A binder for this site on Bouncer, a zebrafish protein, faces a mixed chemical problem. Hydrophobic side chains lie among arginines, serines and asparagines across strands and loops, and covering the greasy surface risks cutting its polar neighbors off from water.

Target sequence: QGLRCLFCPVTSLNSSCAPVVTECPVQELCYTADGRFGRSSVLFRKGCMLRADCSRSRHQMIRGNNISFSFSCCGGHYCN

Starting antibody Fv: VH: QITLKESGPTLVKPTQTLTLTCTFSGFSLSTSGVGVSWIRQPPGKALEWLASILWNDSKSYNPSLKSRLTVTKDTSKNQVVLTMTNMDPVDTATYYCARKALLDPPYWGQGTLVTVSS VL: DIQMTQSPSSLSTSVGDRVTITCRASQDIYSFLAWYQQKPGKAPKLLIYDATNLQSGVASRFSGSGSGTDFTFTISSLQPEDVATYFCQQDLSVRWTFGQGTKLEIK

Computed backbone of the complex, before any changes:
């Protein structure tokens, strides 16, 4: 049985997310992601991901801007 | 207070080139993450995005119209210019410029009606 | 491009009724959706941004919900001045796309 983690879609740091609980696939961890534009944190997201993915940064174009996401993973229920 | 205003001709003949200027205040295109978009709306029809230009001079165009469109900016004058070649009566529409930014909601100008007729 | 499918295309209802309009995006747009009101001859007026946030100066009877691909716009108690066309817009990409609109009338 997988971890129960908080889920937030990509959300502005100026806004709030009412997180929803999701059950992750087996082998996935909870994460919180920090989305940066340059050096500034501007967005966040929460969810499930594989441990191997936790150390990788990911880039995404949002509103014409290249956002770099980094992930902080944890292994407890609701830990994110 | 952010404002944008569209200016240019209101009547254009078929085959002519339309040039519209967006003059804005309350923000600068030198600010990272900021851009200006052009949108049009034919009478009684849906809005259609035309082009955008960002602070770093990155430009994007509607693929169905890109051969006819050019967008440029003058950051020091707070202006963005749209050029659309080979106008046709089907291009009759209200043309808007709008500010876009990473964290802010969009801000629209009042729009300008451009009529294309003989 | 990200296609926005809006439903219904028109709606006729009574003052005081609850109004619901939906938009579906052809791919995940997270929360990057806006709702607009437009009256004839006027520029679009932003009501809701980032799916759920009420724009300053907009009446509290307007609200938005949803994330991902499915979004809902609600007027809790329709007023006479709410007669207009309403449409959604995805704001995830630079290449904005819009719903076709819902024409709202009072019967």

All structures and effects described here come from computation, and none from experiment. Numbering is sequential along each chain. Binder residues are marked VH or VL, and unmarked residues belong to the target. Each variant is built on and compared with the reference, the best design so far.

## Variant 1: CDR-H1 and CDR-L1

What happens with VH G33V and VL F32L?

Result: Predicted binding is much weaker, and the starting design remains the reference. There, VL F32 rests against V10, I62 and R63, while VH G33 grazes F37 and N65. The variant has no reliable bound structure, so losing the ring and crowding the glycine's space are only possible causes.

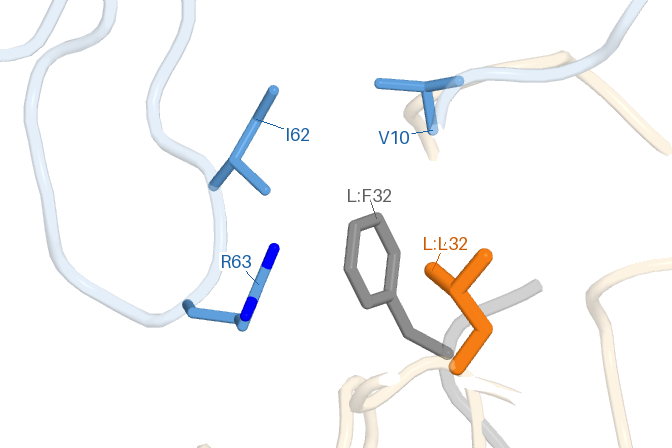
VL F32L beside V10, I62 and R63, with the old side chain gray, the new one orange and target residues blue. These views use one predicted model apiece and draw its polar contacts as dashes; a bond that most other predictions lack is treated as absent in the text.

## Variant 2: CDR-H3 and CDR-L3

What is the effect of VH K100F with VL L92N?

Result: Predicted binding is essentially unchanged, and the reference stays. VH F100 loses the lysine's hydrogen bond to the R63 backbone. VL N92 gives up packing against I62 but keeps its backbone bond to R63. A new hydrogen bond from VL D50 to S15 may offset these losses.

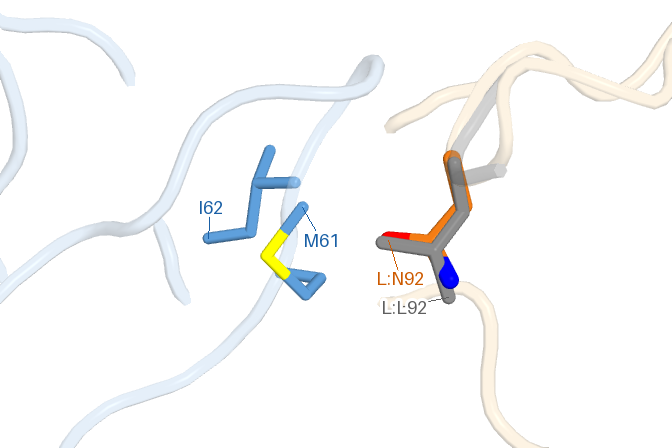
VL L92N near M61 and I62.

## Variant 3: CDR-H2 and CDR-L1

How do VH L54W, VL Y30D and VL S31G fare together?

Result: The variant is far less likely to bind, by the model, and is dropped. In the reference, VH L54 lies against G64, VL Y30 contacts V10 and Q60, and VL S31 brushes P9 and V10. Tryptophan may be too bulky beside G64, but no dependable structure emerges to show this.

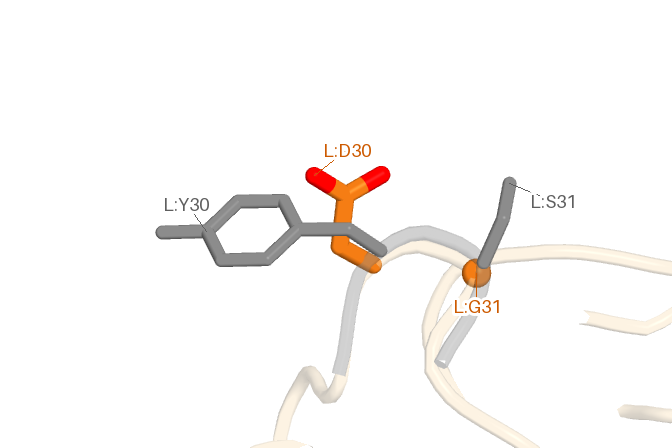
VL Y30D and VL S31G, with the old binder overlaid on the new pose and no target residue near enough to draw.

## Variant 4: CDR-L1 and CDR-L2

What follows from VL Y30T, VL S31W and VL N53S?

Result: The combination is computed to be strongly unfavorable and is discarded. Its placement on the target is uncertain. Threonine probably cannot reproduce the tyrosine's packing and hydrogen bond with Q60, and tryptophan may crowd P9 and V10. VL N53 has only a marginal contact with S15 to lose.

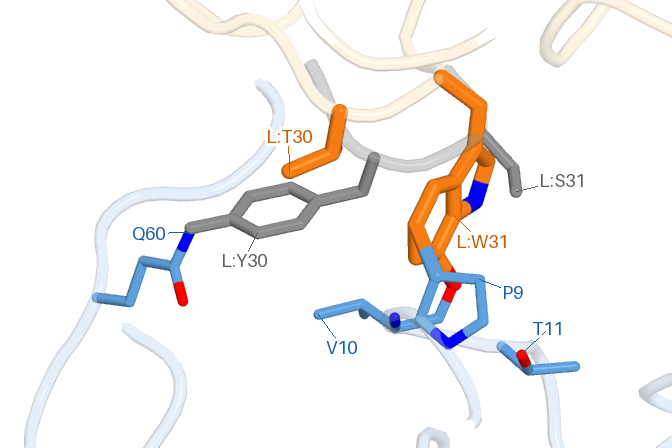
VL S31W and VL Y30T near P9, V10, T11 and Q60.

## Variant 5: CDR-H1 and CDR-H2

What do VH S32A and VH W55Y do?

Result: Predicted binding is stronger, and this variant becomes the reference. Both positions still touch F37, although the tyrosine lacks the tryptophan's contact with N65. Alanine may suit a phenyl ring better than a polar serine does, but neither replacement can be credited alone.

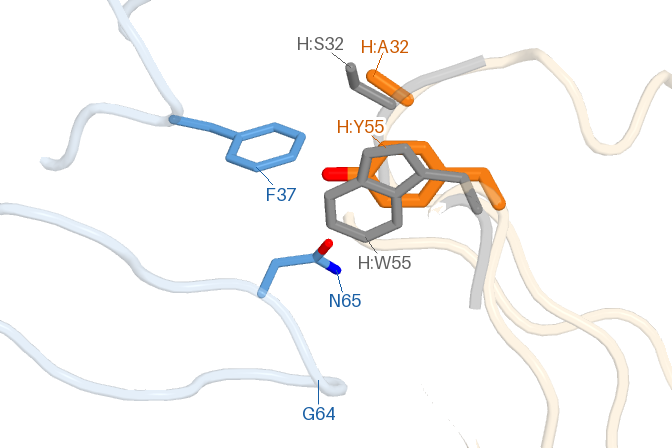
VH W55Y and VH S32A beside F37, G64 and N65.

## Variant 6: CDR-H3, CDR-L1 and CDR-L3

How does the design respond to VH L103I, VL S31N and VL L92D?

Result: It is much less likely to bind, by the model, so the reference holds. VH I103 keeps S12 and V42 and adds contact with N14. VL N31 trades P9 and the V10 backbone for a hydrogen bond to T11, while VL D92 loses I62. Those losses, or a charge near hydrophobic I62, may outweigh the contacts gained.

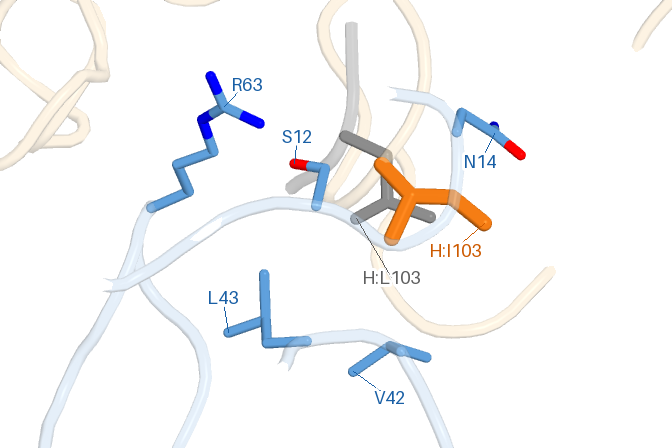
VH L103I among S12, N14, V42, L43 and R63.

## Variant 7: CDR-H3

What comes of VH L102I with VH L103I?

Result: The pair is computed to be favorable and enters the reference. VH I102 exchanges I62 for L43 and N65 while keeping F37, V42, I67 and its backbone bond to R63. VH I103 adds backbone hydrogen bonds with S12 and N14, and VH G33 gains one with N65. Isoleucine branches closer to the backbone than leucine, which may help settle the loop.

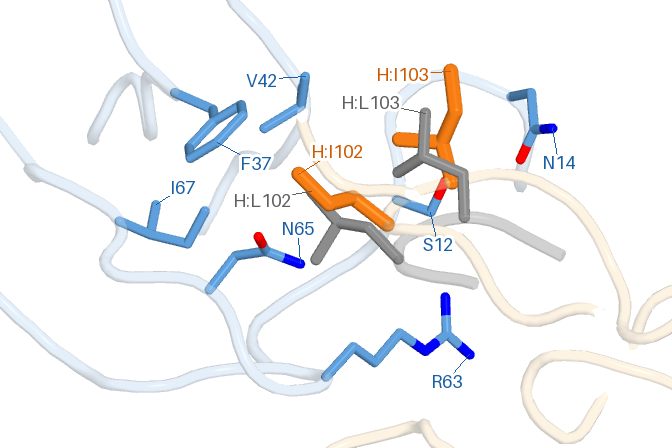
VH L102I and VH L103I with S12, N14, F37, V42, R63, N65 and I67.

## Variant 8: CDR-H3 and CDR-L1

What if VH I102W accompanies VL Y30T and VL F32L?

Result: Predicted binding is far weaker, and none is kept. The model finds no convincing complex. Tryptophan may overfill the patch around F37, V42 and I67, while the VL replacements remove two rings that cover V10.

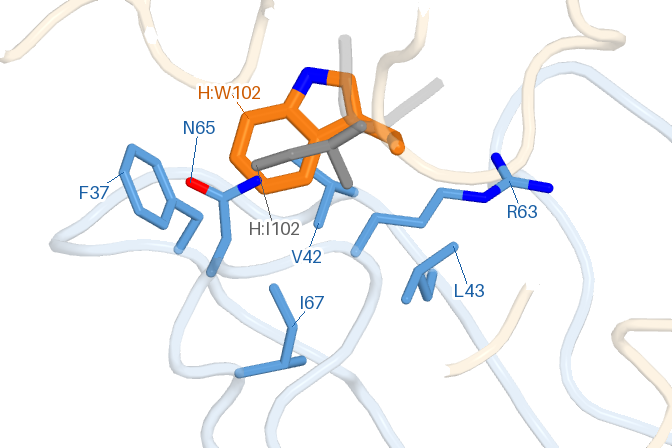
VH I102W with F37, V42, L43, R63, N65 and I67.

## Variant 9: CDR-H3 and CDR-L1

Where do VH I102L and VL S31A lead?

Result: They are computed to be highly unfavorable and are set aside. No trustworthy binding mode appears. Alanine lacks the hydroxyl with which VL S31 bonds to the V10 backbone. Since earlier references accommodate VH L102, that lost bond is the likelier cause, though it is not tested alone.

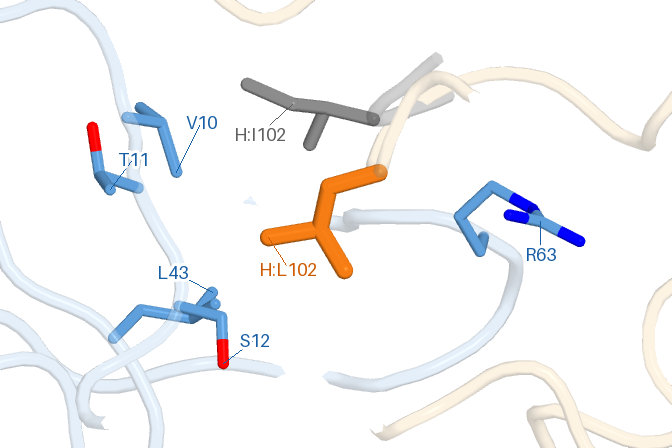
VH I102L near V10, T11, S12, L43 and R63, with the old binder overlaid on the new pose.

## Variant 10: CDR-H3

How does VH I102L fare alongside VH I103M?

Result: By the model, binding is much less likely, and the reference is retained. The variant cannot be placed reliably. In the reference, VH I103 fits against S12, N14 and V42, and a longer, more flexible methionine may fail to hold that arrangement.

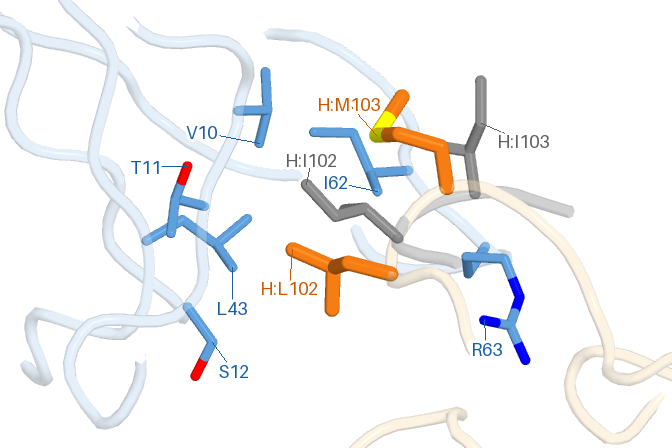
VH I102L and VH I103M near V10, S12, L43, I62 and R63, with the old binder overlaid on the new pose.

## Variant 11: CDR-H3, CDR-L2 and CDR-L3

What is the outcome of VH I102Y, VL D50H and VL V94S?

Result: Predicted binding is much weaker, and the variant is dropped without a credible bound structure. Histidine removes the carboxylate that forms a salt bridge with R63, and tyrosine may be too large for the F37 patch. VL V94 only skims G64, so its replacement seems less likely to matter.

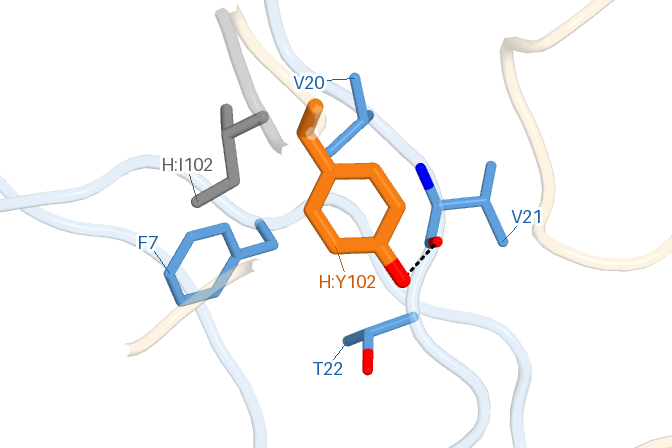
VH I102Y near F7, V20, V21 and T22, with the old binder overlaid on the new pose.

## Variant 12: CDR-H3 and CDR-L1

What happens with VH K100M, VH I102L and VL Y30D?

Result: The variant is more likely to bind, by the model, and becomes the reference. VL D30 leaves Q60, forms a salt bridge with R45, bonds to the V10 backbone and touches P9. VH M100 makes no lasting contact, losing the lysine's bond to R63. VH L102 keeps F37 and I67 and trades V42, L43 and N65 for I62.

The new charge pair is a plausible source of the gain, though it is not isolated. VL Y30D also occurs in variant 3, so accompanying replacements evidently matter.

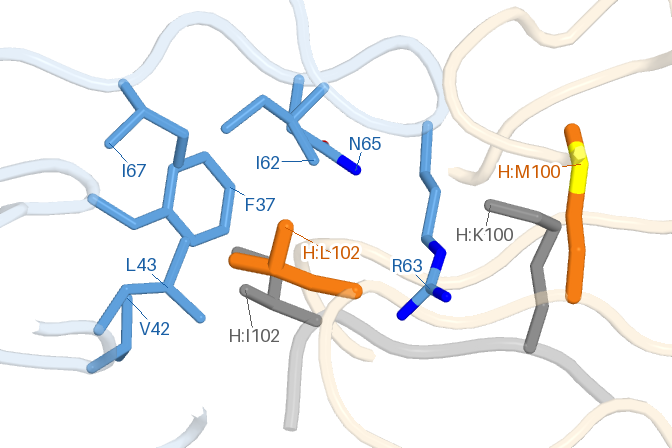
VH I102L and VH K100M with F37, V42, L43, I62, R63, N65 and I67.

## Variant 13: CDR-H1, CDR-H3 and CDR-L3

What do VH A32M, VH A101Q and VL V94L bring?

Result: Together they are computed to be unfavorable and are not kept. VH M32 still meets F37, VH Q101 stays marginal to R63, and VL L94 packs more closely against R63 and G64. VH G33, however, loses its backbone bond with N65, which may cost more than the extra packing returns.

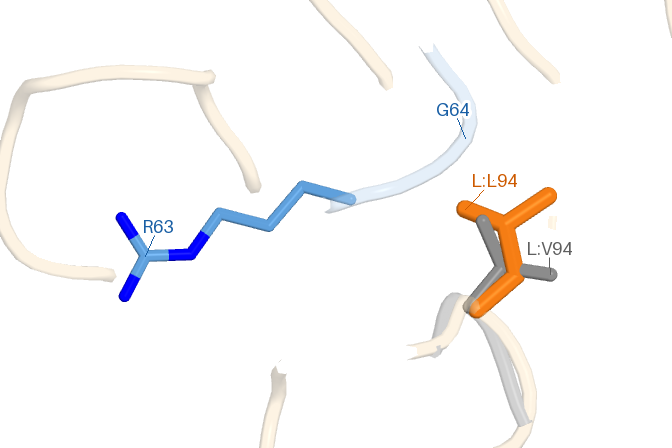
VL V94L beside R63 and G64.

## Variant 14: CDR-H2 and CDR-L1

How do VH L54V and VL F32E affect the design?

Result: Predicted binding is far weaker, leaving the reference unchanged. The complex is too uncertain to read. Glutamate might seem a partner for R63, but it replaces a ring that also covers hydrophobic V10 and I62, where burying a charge is probably costly. The shorter valine may also fall short of G64.

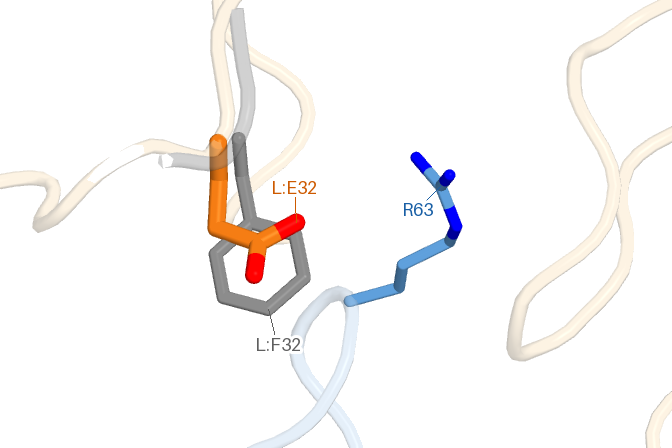
VL F32E near R63, with the old binder overlaid on the new pose.

## Variant 15: CDR-H1 and CDR-L1

What is the effect of VH A32S with VL D30L?

Result: The variant is less likely to bind, by the model, and is not adopted. VL L30 loses the R45 salt bridge and the V10 backbone bond, making only glancing contact with V10 and Q60. VH S32 still touches F37, but the bond between VH G33 and N65 disappears. Either replacement could contribute.

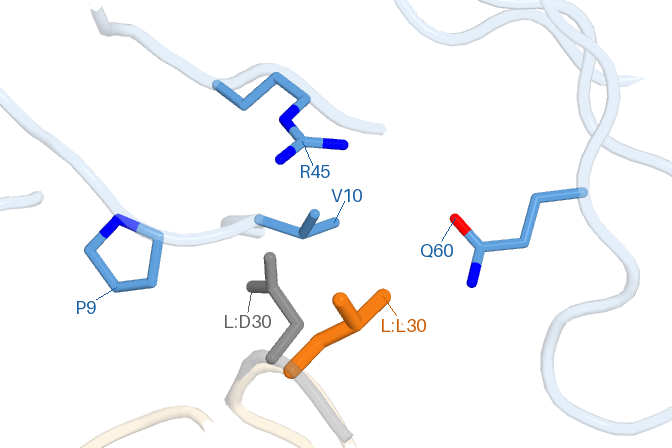
VL D30L with P9, V10, R45 and Q60.

## What does this target want from a binder?

The best design is variant 12, whose predicted binding is much stronger than the starting design's. It carries VH S32A, VH W55Y, VH K100M, VH L103I and VL Y30D.

Final sequence: VH: QITLKESGPTLVKPTQTLTLTCTFSGFSLSTAGVGVSWIRQPPGKALEWLASILYNDSKSYNPSLKSRLTVTKDTSKNQVVLTMTNMDPVDTATYYCARMALIDPPYWGQGTLVTVSS VL: DIQMTQSPSSLSTSVGDRVTITCRASQDIDSFLAWYQQKPGKAPKLLIYDATNLQSGVASRFSGSGSGTDFTFTISSLQPEDVATYFCQQDLSVRWTFGQGTKLEIK

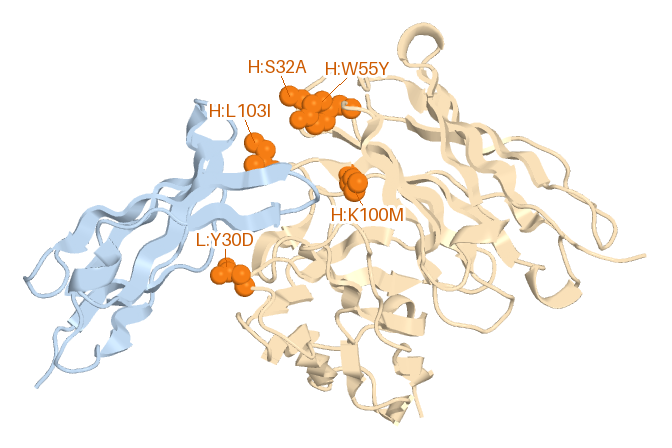
The final complex, with the target pale blue, the binder pale orange and side chains that differ from the start as orange spheres.

The predictions favor well-fitted hydrophobic side chains bordered by acidic ones. Leucine or isoleucine at VH 102 covers F37 and I67, with small VH A32 and aromatic VH Y55 also meeting F37, and branched VH I103 against S12. Aromatic VL F32 and aliphatic VL L92 cover I62. VL D50 and VL D91 pair with R63, VL D30 pairs with R45, and VL S31 offers a hydroxyl to the V10 backbone.

The predictions disfavor designs with large rings at VH 54 or VH 102, methionine at VH 103, or aspartate at VL 92, as well as those lacking VL S31, VL F32 or VL D50. Because every variant combines replacements, these preferences for individual positions remain inferences.